Q: The target is a lipid/polyisoprenoid-binding YceI-like domain-containing protein from Bacteroidota.

Target sequence: MMIGQLIEKEQIPQFKFIAAPEDKSATFKEKLEGALRLGNEFKAKTEISFQTDSGPKRIETTVWSLTDKYLQIKSGVLIPLKSILEIEY

Starting nanobody, numbered sequentially: QVQLQESGGGLVQAGGSLRLSCAASGRTSRFDLMGWYRQAPGKEREFVATILWENITNYADSVKGRFTISRDNAKNTVYLQMNSLKPEDTAVYYCAAEDKNSDKLPGYGDDGYDYWGQGTQVTVSS

The predicted pose of the binder on its target:
């Protein structure tokens, strides 16, 4: 089970993002970019945990897009890659 | 020194439209996240819309379908097209920007942006 309190993506605005203990942004970006270039099947359901001012949170959602610094999930919500603890798909 | 300057605010009747602009001047740093926030009298500043350098957008639920954020990266300018305006959209609208090299983490709150504009008043009458 991935670390973090399970929440819904609609709850994300209630929390302030803080940096994860280890910045794995480049690793997450490479992994997800590869999957996105090969097709969409790996992102049908993705579990993501991230650090907040109220402790770790986790969600289960669809990844829509990705930049050097941000992950965009379903409904347009943005999560900074620096806050991400784990991604599982 | 970077300065953000909003324009385009004003008085409009309900159902009307306004287009806000926010131009950056000074140092030539690229901005990654740019956004619009608003504050009504006696309320906390709230998230309206954001746009990344790559033109990836995010909107508050209260404005989805009515507002459109866009940017011109060559001009370091961000825009907010506001359609179907309602009296509850009345507020001072602020532009915010995250420097490319910032180590802050802006989210839905107003912390984490490197630069803020002075605000432009939007008033929507019944």
């Amino acid at each position: 089970m991935m670390i973090g309190q399970l929440i819904e993506k609609e709850q994300i605005p209630q929390f302030k993002f803080i940096a994860a203990p280890e910045d794995k942004s480049a690793t997450f970006k490479e992994k997800l970019e590869g999957a996105l270039r090969l097709g969409n099947e790996f992102k049908a359901k993705t579990e993501i945990s991230f650090q907040t001012d109220s402790g770790p949170k986790r969600i289960e959602t669809t990844v829509w897009s990705l930049t050097d610094k941000y992950l965009q999930i379903k409904s347009g919500v943005l999560i900074p890659l620096k806050s991400i603890l784990e991604i599982e798909y | 020194q970077v300065q953000l300057q909003e324009s385009g605010g004003g008085l409009v009747q309900a159902g009307g439209s306004l287009r806000l602009s926010c131009a950056a001047s000074g140092r030539t740093s690229r901005f990654d996240l740019m956004g619009w926030y608003r504050q009504a009298p006696g309320k906390e500043r709230e998230f309206v819309a954001t746009i990344l350098w790559e033109n990836i957008t995010n909107y508050a639920d209260s404005v989805k379908g009515r507002f459109t954020i866009s940017r011109d990266n060559a001009k370091n300018t961000v825009y907010l097209q506001m359609n179907s305006l309602k009296p509850e959209d009345t507020a001072v609208y602020y532009c915010a920007a995250e420097d490319k090299n910032s180590d802050k983490l802006p989210g839905y709150g107003d912390d984490g942006y490197d630069y803020w504009g002075q605000g432009t008043q939007v008033t929507v009458s019944s």

All structures and binding outcomes here are predicted rather than measured.

What does E98W, in the binder's CDR3, do?

A: It ranks worse than the start, which remains the baseline. E98 forms a salt bridge with target K69 and a hydrogen bond with target Y70. Tryptophan leaves the complex without a reliable pose, perhaps because its ring is too bulky here.

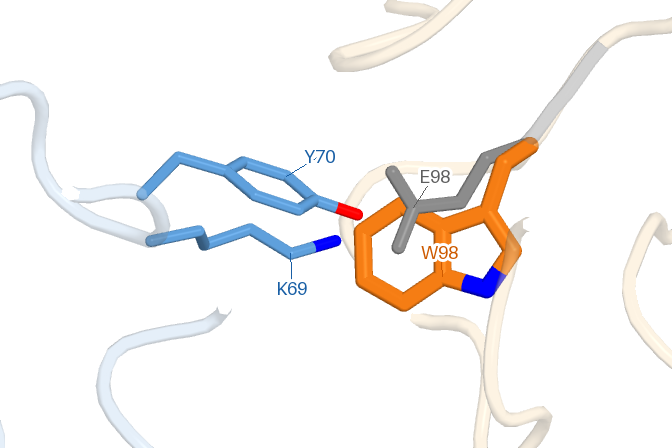
E98W is overlaid on the earlier pose beside target K69 and Y70, with the old side chain gray, the new one orange and target residues blue. Only one of the repeated predictions is pictured each time, with dashes for its possible hydrogen bonds; some don't hold up in repeat predictions, and the text doesn't count them.

Q: What about E54T in CDR2 with D99Y in CDR3?

A: Computed binding hardly moves, so neither is kept. Position 54 loses its packing against target T67, while position 99 still only grazes target K69. The binder shifts: its D32 and L33 settle against T67, but D32 loses its salt bridge to K69 and nears the target's like-charged D68. Binder L52 also leaves target Y70 and L78. These gains and losses may cancel.

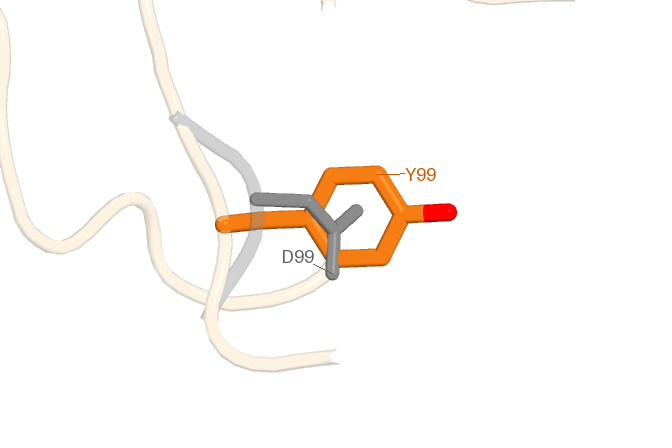
D99Y is shown with the old binder overlaid on the new pose.

Q: And N58F in CDR2 with Y108L in CDR3?

A: The pair is predicted to bind worse. F58 keeps asparagine's contact with target G76 and adds V77. Meanwhile Y108 lies against target P13 and V77, whereas the smaller leucine reaches only P13. This step cannot separate the two effects.

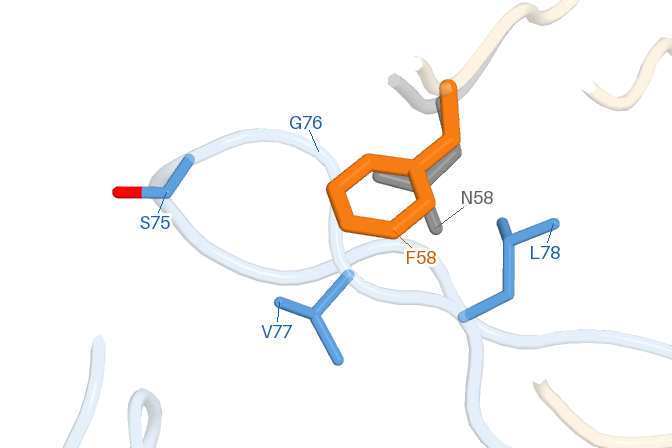
N58F is shown with target S75, G76, V77 and L78.

Q: How does S102L in CDR3 fare?

A: Computed binding goes down. Serine only brushes target K69, and the leucine variant cannot be placed with confidence. So faint a contact does not explain the loss.

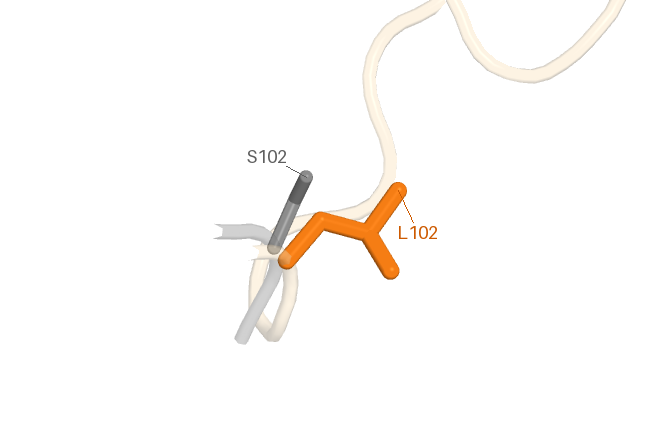
The close-up shows S102L on the binder.

Q: What happens with I56L in CDR2?

A: It ranks about the same, and I56 stays. Isoleucine rests against target S65 and Q72, while leucine keeps only Q72, suggesting that the S65 contact matters little.

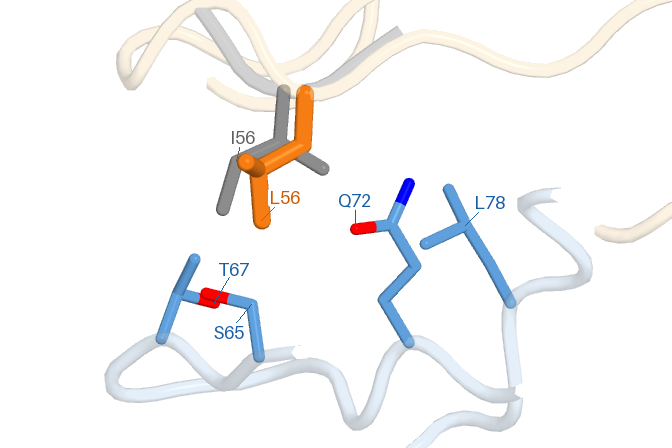
I56L appears beside target S65, T67, Q72 and L78.

Q: And T57V, next door?

A: Predicted binding holds steady, as does the baseline. Both residues hydrogen-bond to target Q72 through their backbone, which needs no threonine hydroxyl. Binder K100 gains a backbone hydrogen bond to target K69, without evident benefit.

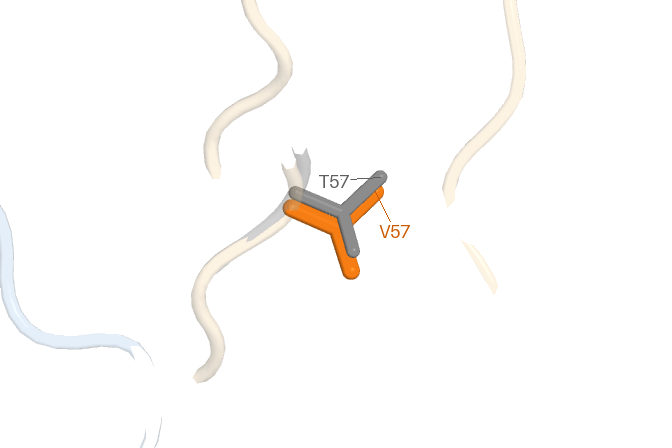
T57V is shown with no target residue close enough to draw.

Q: What does reversing a charge with E54K do?

A: It is predicted to diminish binding. E54 lies against target T67, and with lysine no dependable pose emerges. Threonine is tolerated here alongside D99Y, so the trouble may be lysine's length or positive charge more than the missing acid.

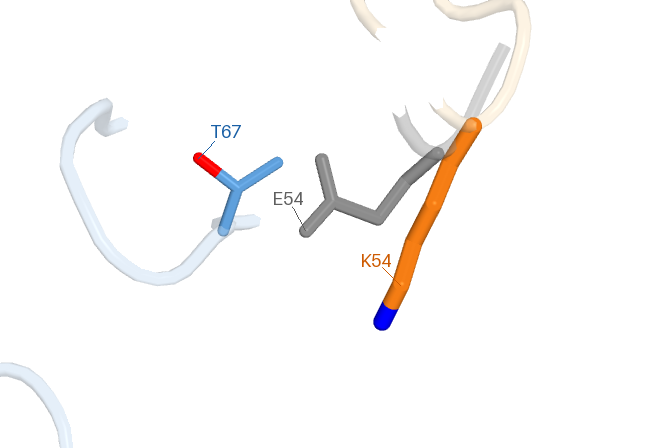
E54K is shown next to target T67.

Q: How about D32Y in CDR1 with L105I in CDR3?

A: The ranking is essentially unchanged, and neither carries forward. Y32 trades aspartate's salt bridge with target K69 for hydrogen bonds to target T67 and the backbone of D68 and K69, plus packing against D68, K69 and Y70. I105 keeps leucine's contacts with target I18, A19 and P80, but exchanges K82 for F17. Binder L52 also reaches T67, and binder K100 gains its backbone bond to K69. A busier interface need not rank better.

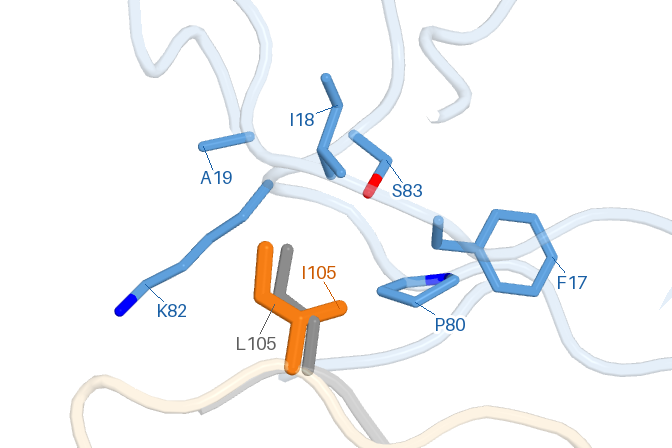
L105I appears among target F17, I18, A19, P80, K82 and S83.

Q: What comes of L33F in CDR1 with L52W in CDR2?

A: This variant ranks far worse. L52 sits against target Y70 and L78, which L33 skims, and the variant has no trustworthy pose. Aromatic rings may overcrowd this strand surface, though either substitution could be responsible.

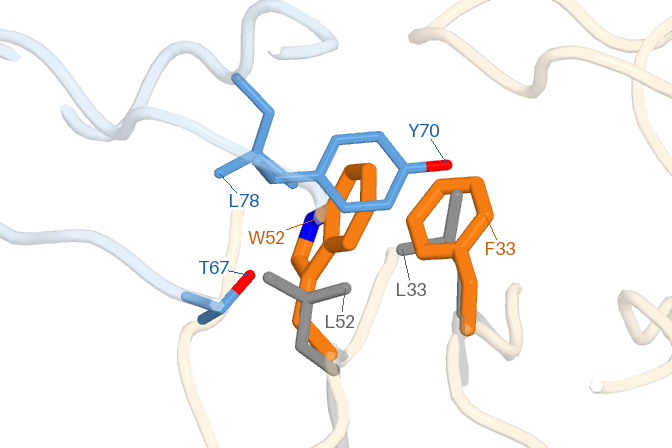
L52W and L33F are overlaid on the earlier pose with target T67, Y70 and L78.

Q: And T57I with L105I?

A: Computed binding stays level, so the start remains the baseline. I57 preserves the backbone bond to target Q72. I105, similar to leucine in size and hydrophobicity, retains target I18, A19 and P80 but loses K82.

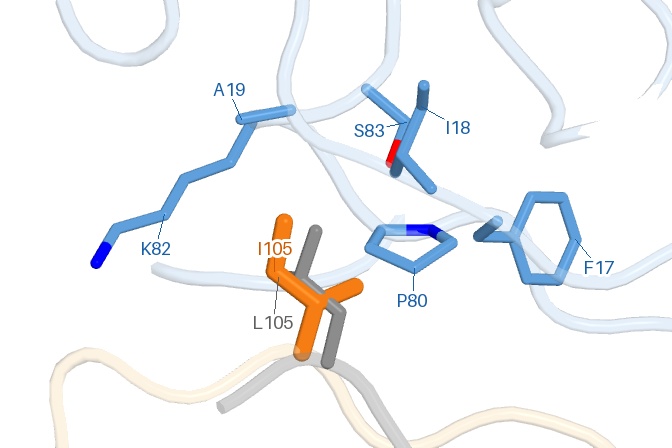
L105I is shown against target F17, I18, A19, P80, K82 and S83.

Q: What does L105Y do?

A: The modelled interface deteriorates. Leucine nestles against target I18, A19, P80 and K82, whereas tyrosine leaves the binder's placement uncertain. This largely nonpolar patch may have little room for a ring tipped with a hydroxyl.

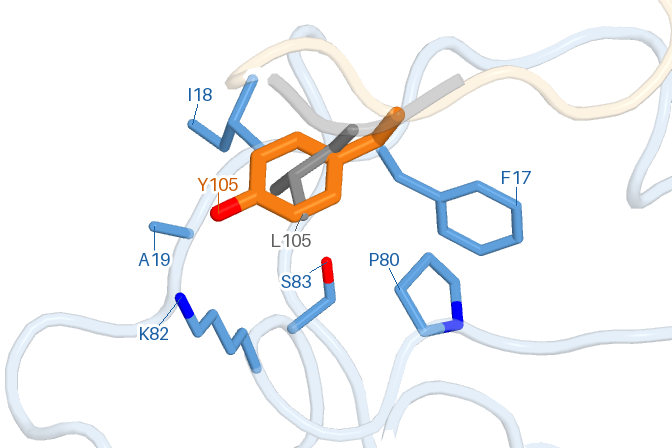
L105Y is drawn with target F17, I18, A19, P80, K82 and S83.

Q: What about N55G with T57K, both in CDR2?

A: The pair ranks better and becomes the baseline. Position 55 has no stable target contact before or after, and K57 makes the same backbone bond to target Q72, so the contacts do not explain the gain. Glycine might ease the loop's turn, but neither substitution is isolated.

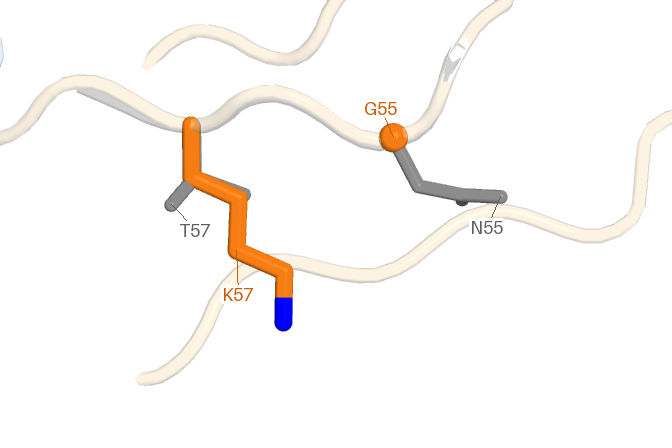
T57K and N55G are shown on the binder.

Q: On that baseline, how does Y108L fare alone?

A: It is predicted to bind far worse. Y108 now spans target I12, P13 and V77, and leucine retains only P13. Binder N58 also loses target L78, and framework K64 loses its hydrogen bond to the backbone of target S75. The broad ring probably steadies this side of the interface, and its absence may account for the earlier result with N58F.

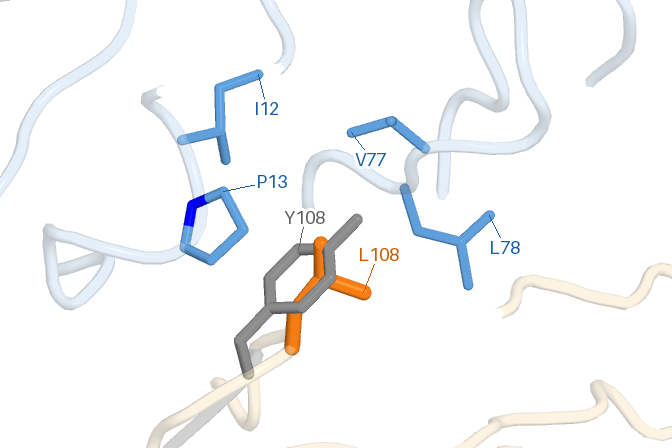
Y108L appears with target I12, P13, V77 and L78.

Q: And D99W?

A: It ranks worse, so D99 stays. Both residues merely graze target K69, leaving the contacts with no explanation to offer.

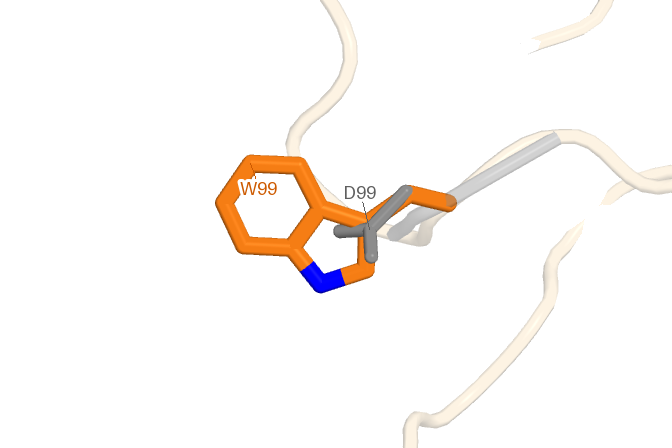
D99W is shown with no target residue near enough to draw.

Q: What does L105I do by itself?

A: It is predicted to boost binding and joins the baseline. Both isomers touch target F17, I18, A19, P80 and K82, so isoleucine's branching may simply fit more closely. Its earlier neutral showings involve partner substitutions and a different CDR2, either of which could mask a benefit.

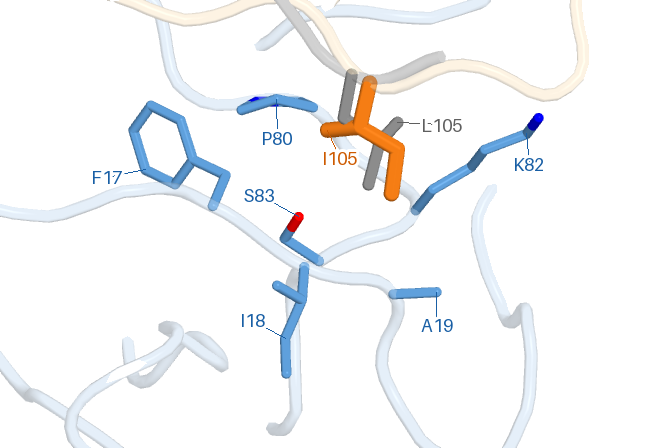
L105I is seen beside target F17, I18, A19, P80, K82 and S83.

Q: How does the step combining N58V and S102W turn out?

A: Computed binding goes down sharply, and both are dropped. V58 touches target G76 and L78 as asparagine does, while W102 presses against target K82, which serine only brushes. Binder Y108 gains a hydrogen bond to the backbone of L78, but binder K100 loses its backbone bond to target K69. Given the S102L result, a large hydrophobic residue at 102 may disturb CDR3, though N58V could contribute.

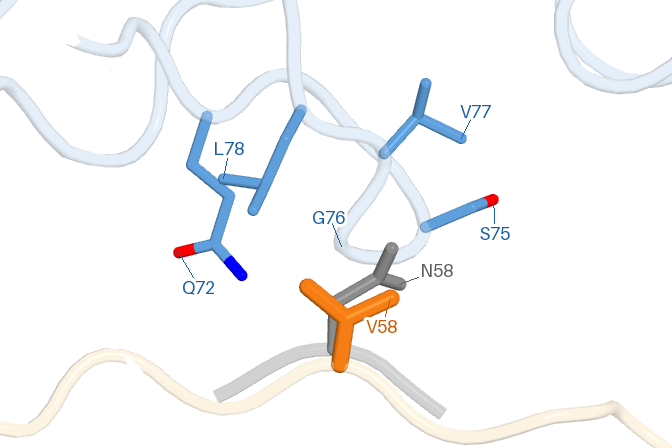
N58V is shown with target Q72, S75, G76, V77 and L78.

Q: What about E98V?

A: The modelled interface improves, and the substitution is kept. Glutamate's salt bridge to target K69 disappears, along with its hydrogen bond and packing with target Y70. Valine makes no lasting target contact, but binder P106 now rests against Y70. Since tryptophan ranks worse here, a compact residue may be what lets CDR3 settle. A salt bridge can also be worth less than it looks, because stripping water from charges is costly.

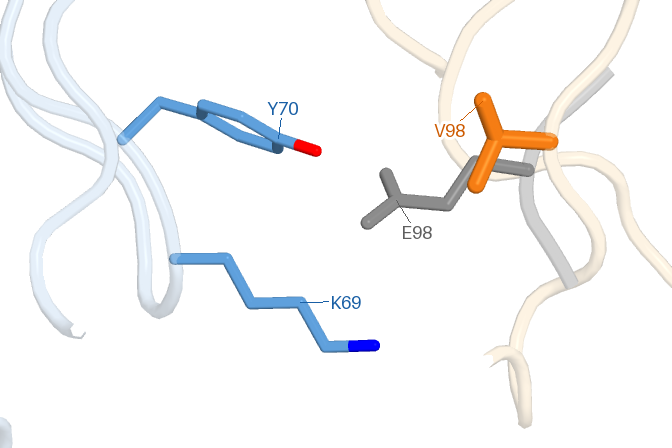
E98V appears beside target K69 and Y70.

Q: Which design ranks best overall?

A: The one carrying N55G, T57K, E98V and L105I. It ranks far better than the start, with a confidently predicted interface.

Its sequence: QVQLQESGGGLVQAGGSLRLSCAASGRTSRFDLMGWYRQAPGKEREFVATILWEGIKNYADSVKGRFTISRDNAKNTVYLQMNSLKPEDTAVYYCAAVDKNSDKIPGYGDDGYDYWGQGTQVTVSS

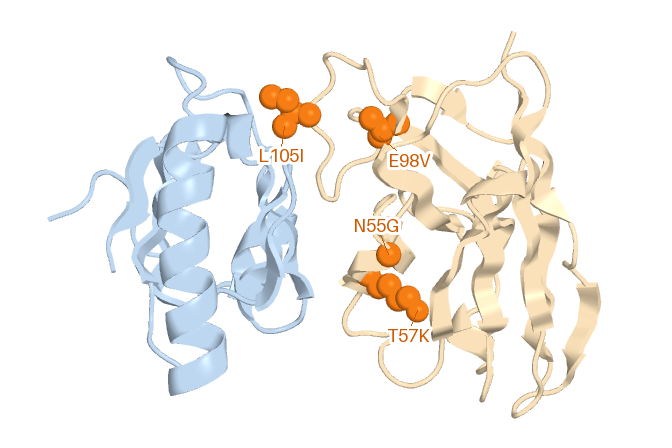
The whole final complex shows the target in pale blue and the binder in pale orange, with side chains that differ from the start as orange spheres.

Q: What does this target want from a binder?

A: The predictions favor closely fitted hydrophobic packing. In CDR3, that means isoleucine at 105 against target F17, I18, A19 and P80, and a tyrosine ring at 108 against target I12 and P13. Binder L33, L52 and P106 gather around target Y70, with L52 also reaching L78. Along CDR2, E54 meets target T67, an aliphatic residue at 56 meets Q72, and N58 meets G76 and L78.

The best model also keeps salt bridges from binder D32 and D111 to target K69 and K16 respectively, and a hydrogen bond from binder K64 to target S75, although D111 and K64 are never varied. Binder positions 57 and 100 bond through their backbones, and 57 accepts several side chains.

The predictions further favor G55 paired with K57, and a compact valine at 98. They weigh against tryptophan at 98 or 99, large hydrophobic residues at 102, tyrosine at 105, leucine at 108, lysine at 54, and aromatic rings at 33 and 52 together.